Mutating an antibody Fv against ribosome-binding factor A

The target was ribosome-binding factor A from an unclassified Acidobacteriota bacterium: MRERGHRAERVAELIREELGELLQCEVKDPRVGFATVIAVHVSADMRTARVAVSILGDESQKKQSMEGLASARNYLRHELAQRLGLRHVPAMVFELDRTEESAQRIEELLRQSRNKP

The starting Fv, numbered sequentially along each chain, was: VH: QVQLKQSGPGLVAPSQSLSITCTVSGFSFDIPGLSWVRQPPGKGLEWLGVIYSEDDKLYNSALKSRLTISKDNSKSQVFLKMNSLQSEDTARYYCASYTYKPGEPDYWGQGTSVTVSA VL: DVLMTQSPLSLPVSLGDQASISCRSSQSLLNSNGIFFLEWYLQKPGQSPKLLIYKESDRVSGVPNRFSGSGSGTDFTLKISRVEAEDLGVYYCFQLVKPHWTFGGGTKLEIK

Here is the predicted structure of the unmutated complex.
């Protein structure tokens, strides 16, 4: 858990909020319109932001959306810098969040195990 | 400014292949991809497919088996190839693209009129 | 596949009239973020199509504010508050939510 007042945590929260709106409202590439920002972690040196996203759809849709995010990365970084008033926004790395799928997988395994005894 | 110029044959024999080139100029690094759209005479628009800047592709599912979209980045060219043409493939074929920037217009080629006749 | 149904097929108007064009999708176009990736195009005679409205209601720069888009779920409307001669042509709706992407059948806006 980061200490209160840590600059990296403050920037991460600002990125999460503004990037969520950008992906929803401000990017014309429809591949990124299916992505929802779950969490942002900014490195201590402020050079990298890891952005966890959730994507609606099958594996093909998820792949296309992750490629669209990576392709739009420089555009999004520029827009974030202007919205946040920062000279430099950390370089973004998008990561697919599979927490919902992991929970569904666990539920399936539990259902299957009920058939043993 | 931004221009999409199309080239390709106007008359194609049945069962042959169509190849159309879309040459892009005036674009910076901002385009997400380029789509192909066709319009039969007197009829509406039909989306054919898209090729993205990272070479991933989507195709119209009904035509996928006959379509190939490819590109040559060194020449700023995108290609549409369609095999096994029949008379119902007679149409005007367009390439189109847009930038990531909200509010900017899209850009269309002038269209290539293709007639499939014996 | 998502079927896009436009009505009317032909819309005769007098200059200065309000025009309303409807587009209905066979499936909801709402994405997980509450955004409708629905577009409206105008194709004037002898020209390539041009984008007027994206994301249901956002106008492309240079498109007059007499054009407005609205809708919900599966029902979408393009309105023109005062039709001018340059507005005549065929209007298409287009969905880019569910691959493969599909156009509506078109609505021809023409003079009475």
């Amino acid at each position: 858990m980061r200490e209160r007042g840590h600059r990296a945590e403050r920037v991460a929260e600002l990125i999460r909020e503004e990037l969520g709106e950008l992906l929803q409202c401000e990017v014309k590439d429809p591949r990124v319109g299916f992505a929802t920002v779950i969490a942002v972690h900014v490195s201590a040196d402020m050079r990298t932001a890891r952005v966890a996203v959730s994507i609606l759809g099958d594996e093909s849709q998820k792949k296309q959306s992750m490629e669209g995010l990576a392709s739009a990365r420089n555009y999004l970084r520029h827009e974030l810098a202007q919205r946040l008033g920062l000279r430099h926004v950390p370089a973004m790395v998008f990561e697919l969040d599979r927490t919902e799928e992991s929970a569904q997988r666990i539920e399936e395994l539990l259902r299957q195990s009920r058939n043993k005894p | 400014q931004v221009q999409l110029k199309q080239s390709g044959p106007g008359l194609v024999a049945p069962s042959q292949s169509l190849s159309i080139t879309c040459t892009v100029s005036g674009f910076s690094f901002d385009i997400p991809g380029l789509s192909w759209v066709r319009q039969p005479p007197g009829k509406g628009l039909e989306w054919l497919g898209v090729i993205y800047s990272e070479d991933d592709k989507l195709y119209n599912s009904a035509l996928k088996s006959r379509l190939t979209i490819s590109k040559d980045n060194s020449k700023s060219q995108v290609f549409l190839k369609m095999n096994s043409l029949q008379s119902e493939d007679t149409a005007r074929y367009y390439c189109a693209s847009y930038t990531y920037k909200p509010g900017e217009p899209d850009y269309w080629g002038q269209g290539t009129s293709v007639t499939v006749s014996a | 596949d998502v079927l896009m149904t436009q009505s009317p097929l032909s819309l005769p108007v007098s200059l200065g009239d309000q025009a309303s064009i409807s587009c209905r999708s066979s499936q909801s176009l709402l994405n997980s973020n509450g955004i409708f990736f629905l577009e409206w195009y105008l194709q004037k005679p002898g020209q390539s199509p041009k984008l007027l409205i994206y994301k249901e209601s956002d106008r492309v720069s240079g498109v007059p504010n007499r054009f407005s888009g609205s809708g919900s779920g599966t029902d979408f409307t393009l309105k023109i508050s005062r039709v001018e001669a340059e507005d005549l042509g065929v209007y298409y709706c287009f969905q880019l939510v569910k691959p493969h992407w599909t156009f509506g059948g078109g609505t021809k806006l023409e003079i009475k």

All structures and binding changes here were predicted computationally, not measured in the lab.

The first step was heavy E54->K + heavy Y98->F + light V97->I, and computed binding went up. Heavy E54 had formed a salt bridge with target R31 but sat near the acidic E67. The lysine packed on target S71 instead, though close to the positive R73. Heavy F98 still lay against target K28, and light I97 reached target F34. Escaping the E67 repulsion may have helped, as may the added packing. This became the parent sequence.

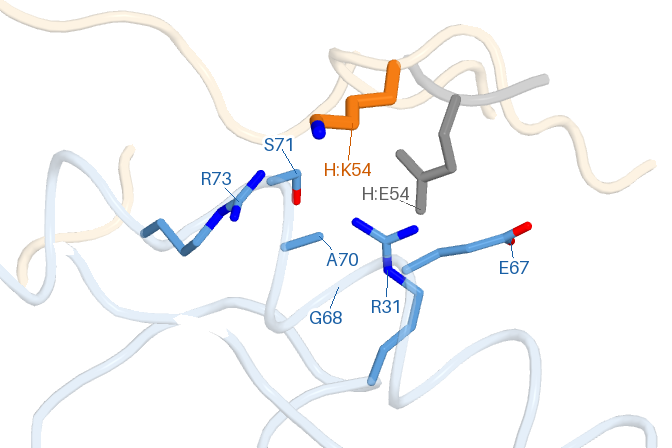
Heavy E54->K near target R31, E67, S71 and R73, with the old side chain gray, the new one orange and target residues blue. The close-ups each come from a single predicted structure, whose polar contacts are dashed; a bond that most other predictions lack is treated as absent in the text.

Next came heavy D56->E + heavy Y100->T + light N33->D, a far poorer predicted binder. It could not be placed reliably on the target. In the parent, heavy D56 paired with target R31, light N33 hydrogen-bonded to target G33 and T36, and heavy Y100, in CDR-H3, packed against target V27, D29, A72 and Y75. Threonine is probably too small to span that surface.

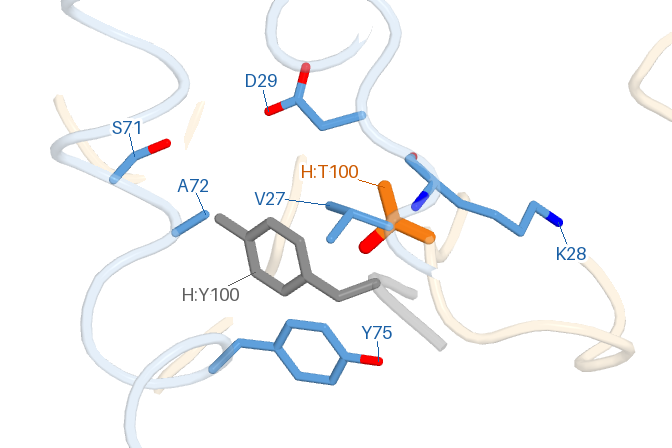
Heavy Y100->T, laid onto the earlier pose, with target V27, D29, A72 and Y75.

With heavy Y100->I + light N33->F + light I35->E + light I97->L, the modelled interface deteriorated sharply, again leaving no trustworthy pose. The aromatic ring at heavy 100 and the hydrogen-bonding amide at light 33 were both gone, and a charge replaced light I35, which had rested on target Q24 and G33. Any of these could have mattered.

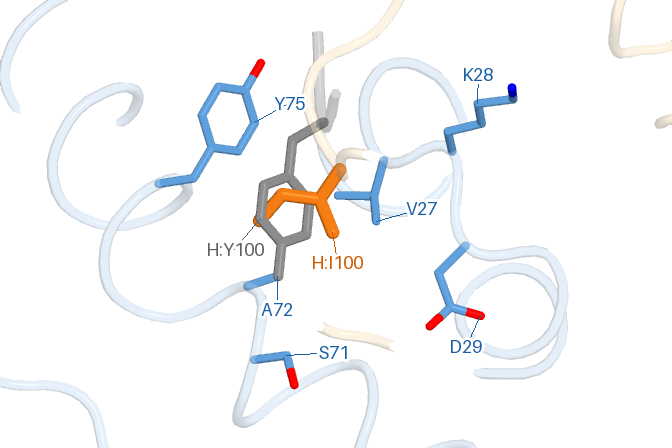
Heavy Y100->I beside target V27, D29, A72 and Y75.

Heavy L58->Y + heavy P102->L improved the modelled interface. Heavy L58 had packed on target Q64, and the tyrosine kept that while adding packing on R31 and hydrogen bonds to R31 and E67. Heavy P102 had touched only target E26, whereas leucine lay along E26, V27 and K28 and made a backbone hydrogen bond with E26. That plausibly reflects the backbone NH that proline lacks. Heavy D106 also gained a salt bridge to target K28. Both mutations were carried forward.

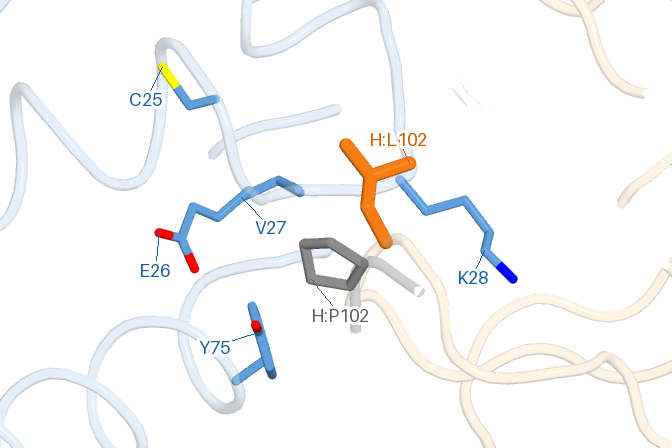
Heavy P102->L along target E26, V27 and K28.

After heavy D30->Q + heavy K54->N + heavy T99->E, computed binding went down steeply. Heavy 30 and 99 only grazed the target before and after. Asparagine at heavy 54 still packed on target S71 but lost the backbone hydrogen bond to it, and heavy S53 and D56 lost their bonds to S71 too. This suggests a loosened CDR-H2 grip.

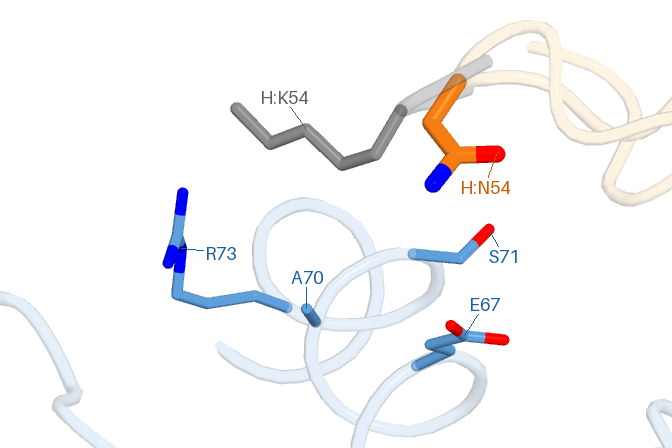
Heavy K54->N near target A70, S71 and R73.

Heavy S53->A + light S32->P gave a better predicted binder and the next parent sequence. The alanine traded a hydrogen bond to the backbone of target S71 for packing on that residue. Light S32 had only skimmed target G33, F34 and L56, while proline settled against F34 and L56. A nonpolar ring suits that greasy patch, which may have outweighed losses such as the hydrogen bond from heavy Y58 to target R31.

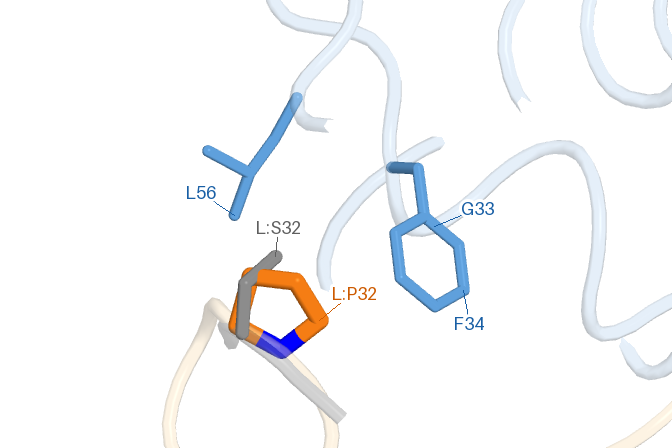
Light S32->P beside target G33, F34 and L56.

The following step, heavy D56->Q + light P32->V + light N33->Y + light F37->L, lowered computed binding greatly. Glutamine reduced the salt bridge with target R31 to a neutral hydrogen bond, and heavy 53, 54 and 56 all lost contacts with target S71. Light L37 had no stable contact. Light V32 kept the packing on target F34 and L56, and light Y33 reached target L23 and A35, but these evidently did not compensate.

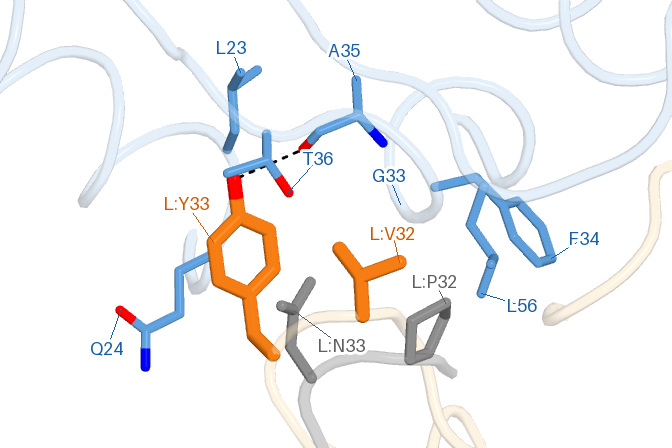
Light P32->V + light N33->Y among target L23, Q24, F34, A35 and L56.

Heavy G103->S + light I97->L made the modelled interface much worse. Heavy 103 had no lasting target contact either way, and light 97 went from brushing target P30 to packing on F34. Elsewhere, heavy Y100 came off target V27 and D29, and heavy A53 off S71. The mutated residues' own contacts did not explain this.

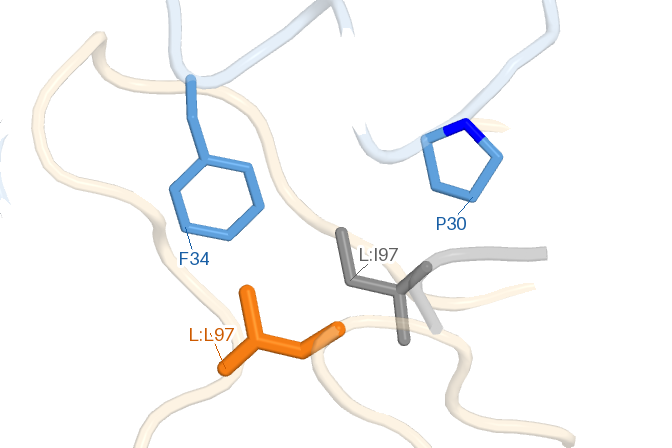
Light I97->L near target P30 and F34.

Heavy L34->V + light E56->A + light K98->T left computed binding about level, and the parent was kept. The first two positions stayed clear of the target and light 98 only brushed target P30, so there was probably little to gain or lose.

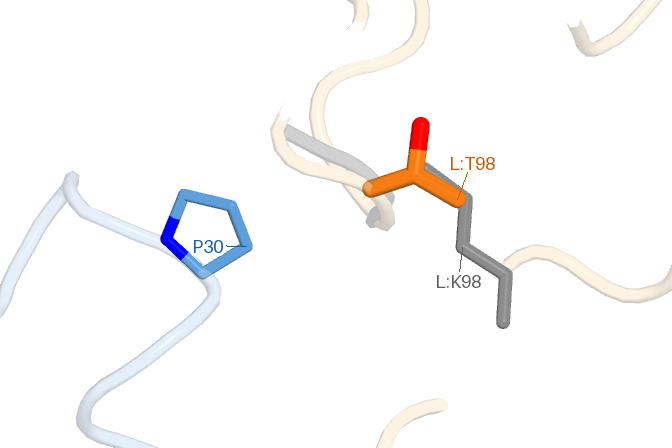
Light K98->T next to target P30.

For light I97->L + light P99->N, the modelled interface held steady. Leucine, like isoleucine, just skimmed target P30. Light P99 had loosely touched target P30, R31 and Q64, and the asparagine hydrogen-bonded to Q64, with no clear net benefit. The parent stayed.

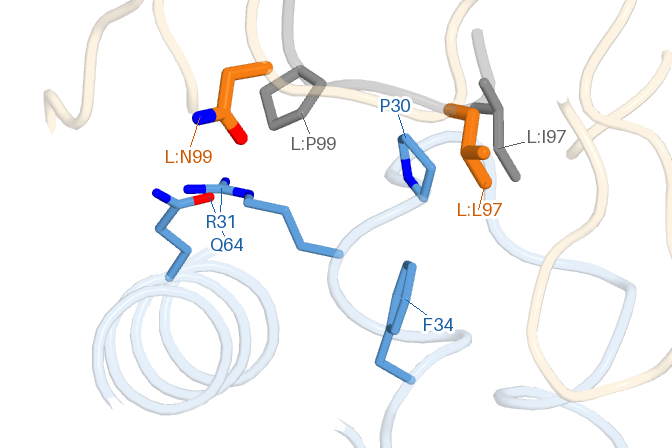
Light P99->N + light I97->L near target P30, R31 and Q64.

Heavy D56->K + heavy L102->D + light P99->V produced a much poorer predicted binder, with no dependable pose. Judging from the parent, lysine would face target R31 with a like charge, and aspartate would replace the leucine's packing with a negative charge beside target E26. Either could have been disruptive.

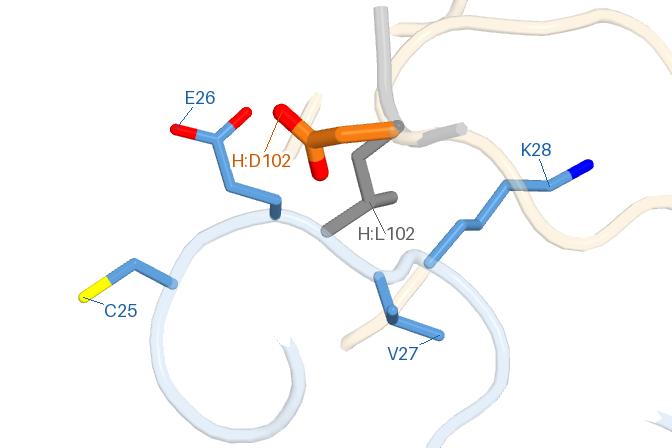
Heavy L102->D beside target E26, V27 and K28.

Computed binding fell a long way with light I35->R + light K98->D. Light I35 had packed on target C25, and neither new charged residue held a contact. Heavy A53 and D56 also let go of target S71, and heavy Y58 of R31. Losing the nonpolar contact at C25 may have unsettled the wider fit.

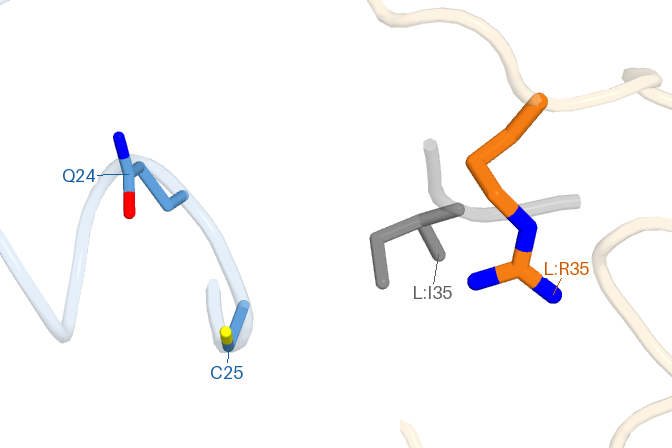
Light I35->R near target Q24 and C25.

Under light P32->K + light F37->L, the modelled interface deteriorated badly. The lysine stopped packing on target F34 and L56, instead lying against Q24 and hydrogen-bonding to T36 and the F34 backbone. Light L37 lost the phenylalanine's faint touch on target V27 and K28, and heavy A53 and K54 lost contacts with S71. New polar bonds were apparently a poor substitute.

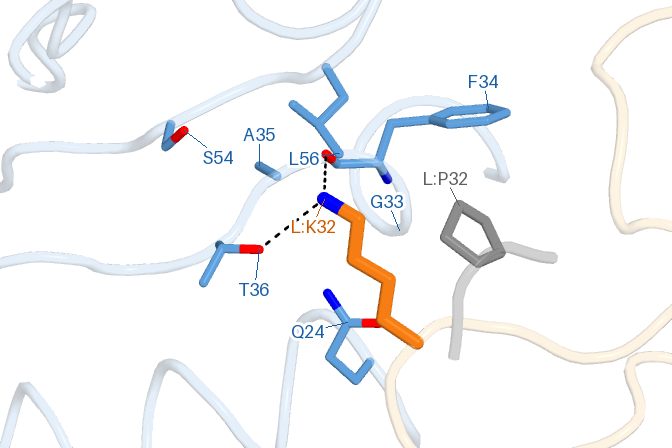
Light P32->K among target Q24, F34, T36 and L56.

Then came heavy G103->S + light I97->L + light K98->T + light P99->N, and computed binding went up, so all four were kept. Light N99 again bonded to target Q64, light 97 and 98 stayed marginal at target P30, and heavy S103 made no stable contact. Heavy K101 gained a salt bridge to target E79, perhaps through a small adjustment of CDR-H3. Each mutation had already appeared in a neutral or much poorer variant, so the predicted benefit seemed to depend on the combination.

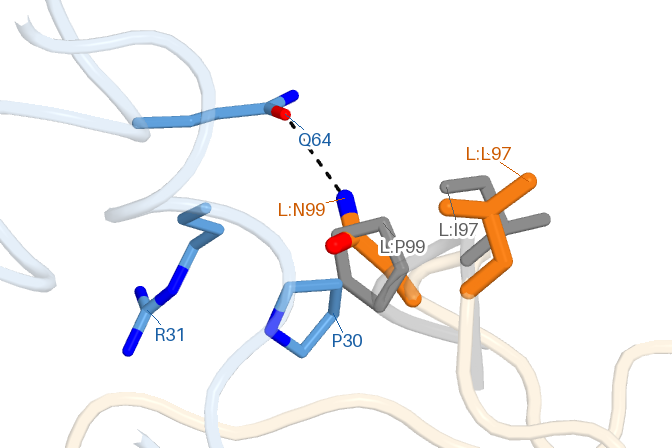
Light P99->N + light I97->L with target P30, R31 and Q64.

Heavy Y58->F + heavy Y100->D + heavy L102->F was a far poorer predicted binder, and its placement was uncertain. Heavy Y58 had packed on target R31, and heavy L102 along target E26 to K28. Aspartate at heavy 100 removed a broadly packed ring and would put a negative charge near target D29, a likely but unisolated cause.

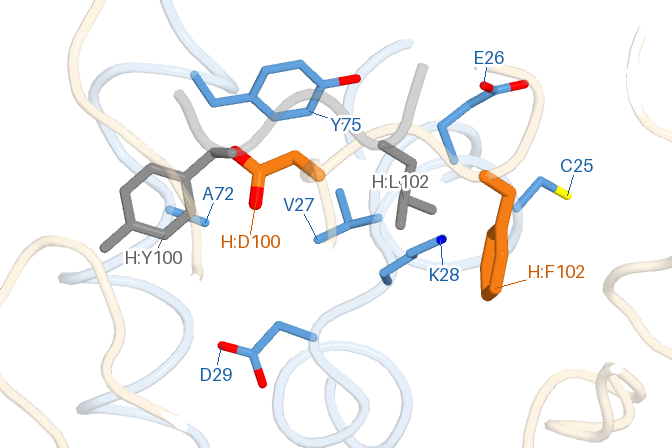
Heavy Y100->D + heavy L102->F with target E26, K28, D29 and Y75.

Heavy F29->Y + heavy Y100->F + light K55->R sent computed binding far down. The pose shifted. Heavy F100 still packed on target A72 and Y75 but lost V27, D29 and the hydrogen bond to the S71 backbone, hinting that the tyrosine hydroxyl mattered. Heavy A53, K54 and D56 lost contacts with target S71 as well. Heavy Y29 gained packing on target Y75 and H78, and light R55 bonded to the backbone of target Q24 rather than C25.

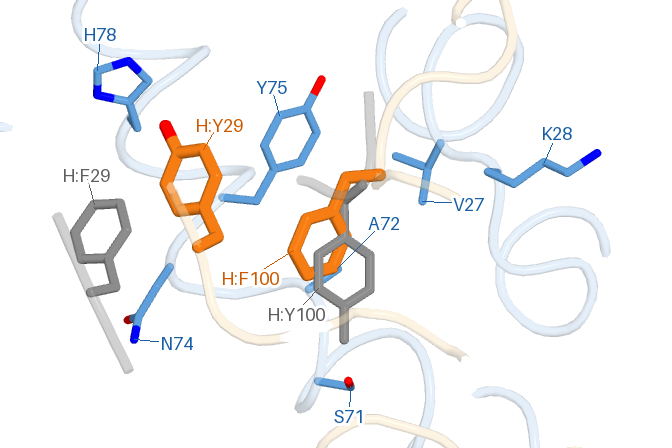
Heavy Y100->F + heavy F29->Y with target S71, A72, Y75 and H78.

The best design came from the fourteenth step and was a far better predicted binder than the start, with a confidently modelled interface: VH: QVQLKQSGPGLVAPSQSLSITCTVSGFSFDIPGLSWVRQPPGKGLEWLGVIYAKDDKYYNSALKSRLTISKDNSKSQVFLKMNSLQSEDTARYYCASFTYKLSEPDYWGQGTSVTVSA VL: DVLMTQSPLSLPVSLGDQASISCRSSQSLLNPNGIFFLEWYLQKPGQSPKLLIYKESDRVSGVPNRFSGSGSGTDFTLKISRVEAEDLGVYYCFQLLTNHWTFGGGTKLEIK

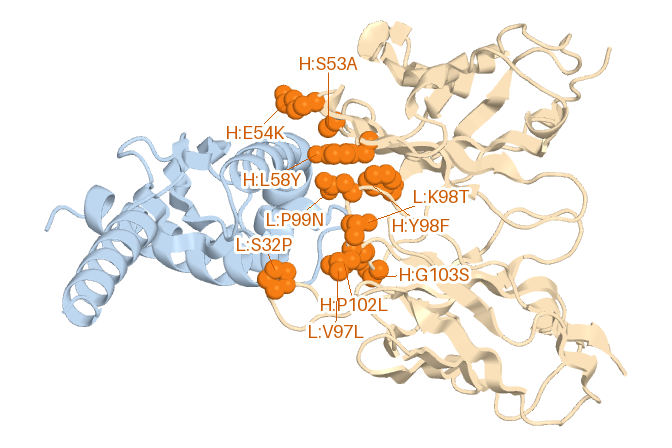
The final complex, with the target pale blue, the binder pale orange and side chains differing from the start as orange spheres.

The predictions favor a binder that holds both the target's C25 to R31 stretch and its helix around S71, though mutations always came in groups, so individual preferences are inferences. Tyrosine at heavy 100 bridged the two regions, and every variant replacing it scored far lower in the predictions. Around it, they favor leucine at heavy 102 along target E26 to K28, aspartate at heavy 106 against K28, and lysine at heavy 101 against Y75 and E79. In CDR-H2, they favor alanine at heavy 53 and lysine at heavy 54 on target S71, with aspartate at heavy 56 and tyrosine at heavy 58 on R31.

On the light chain, the predictions favor nonpolar residues at 32 and 35, for target F34 and L56 and for C25 respectively, and asparagines at 33 and 99, for the target's Q24 and G33 backbone and for Q64. They argue against charges at light 32, light 35 or heavy 102, against replacing heavy D56 or light F37, and against gaining peripheral contacts at the cost of the hold on target S71.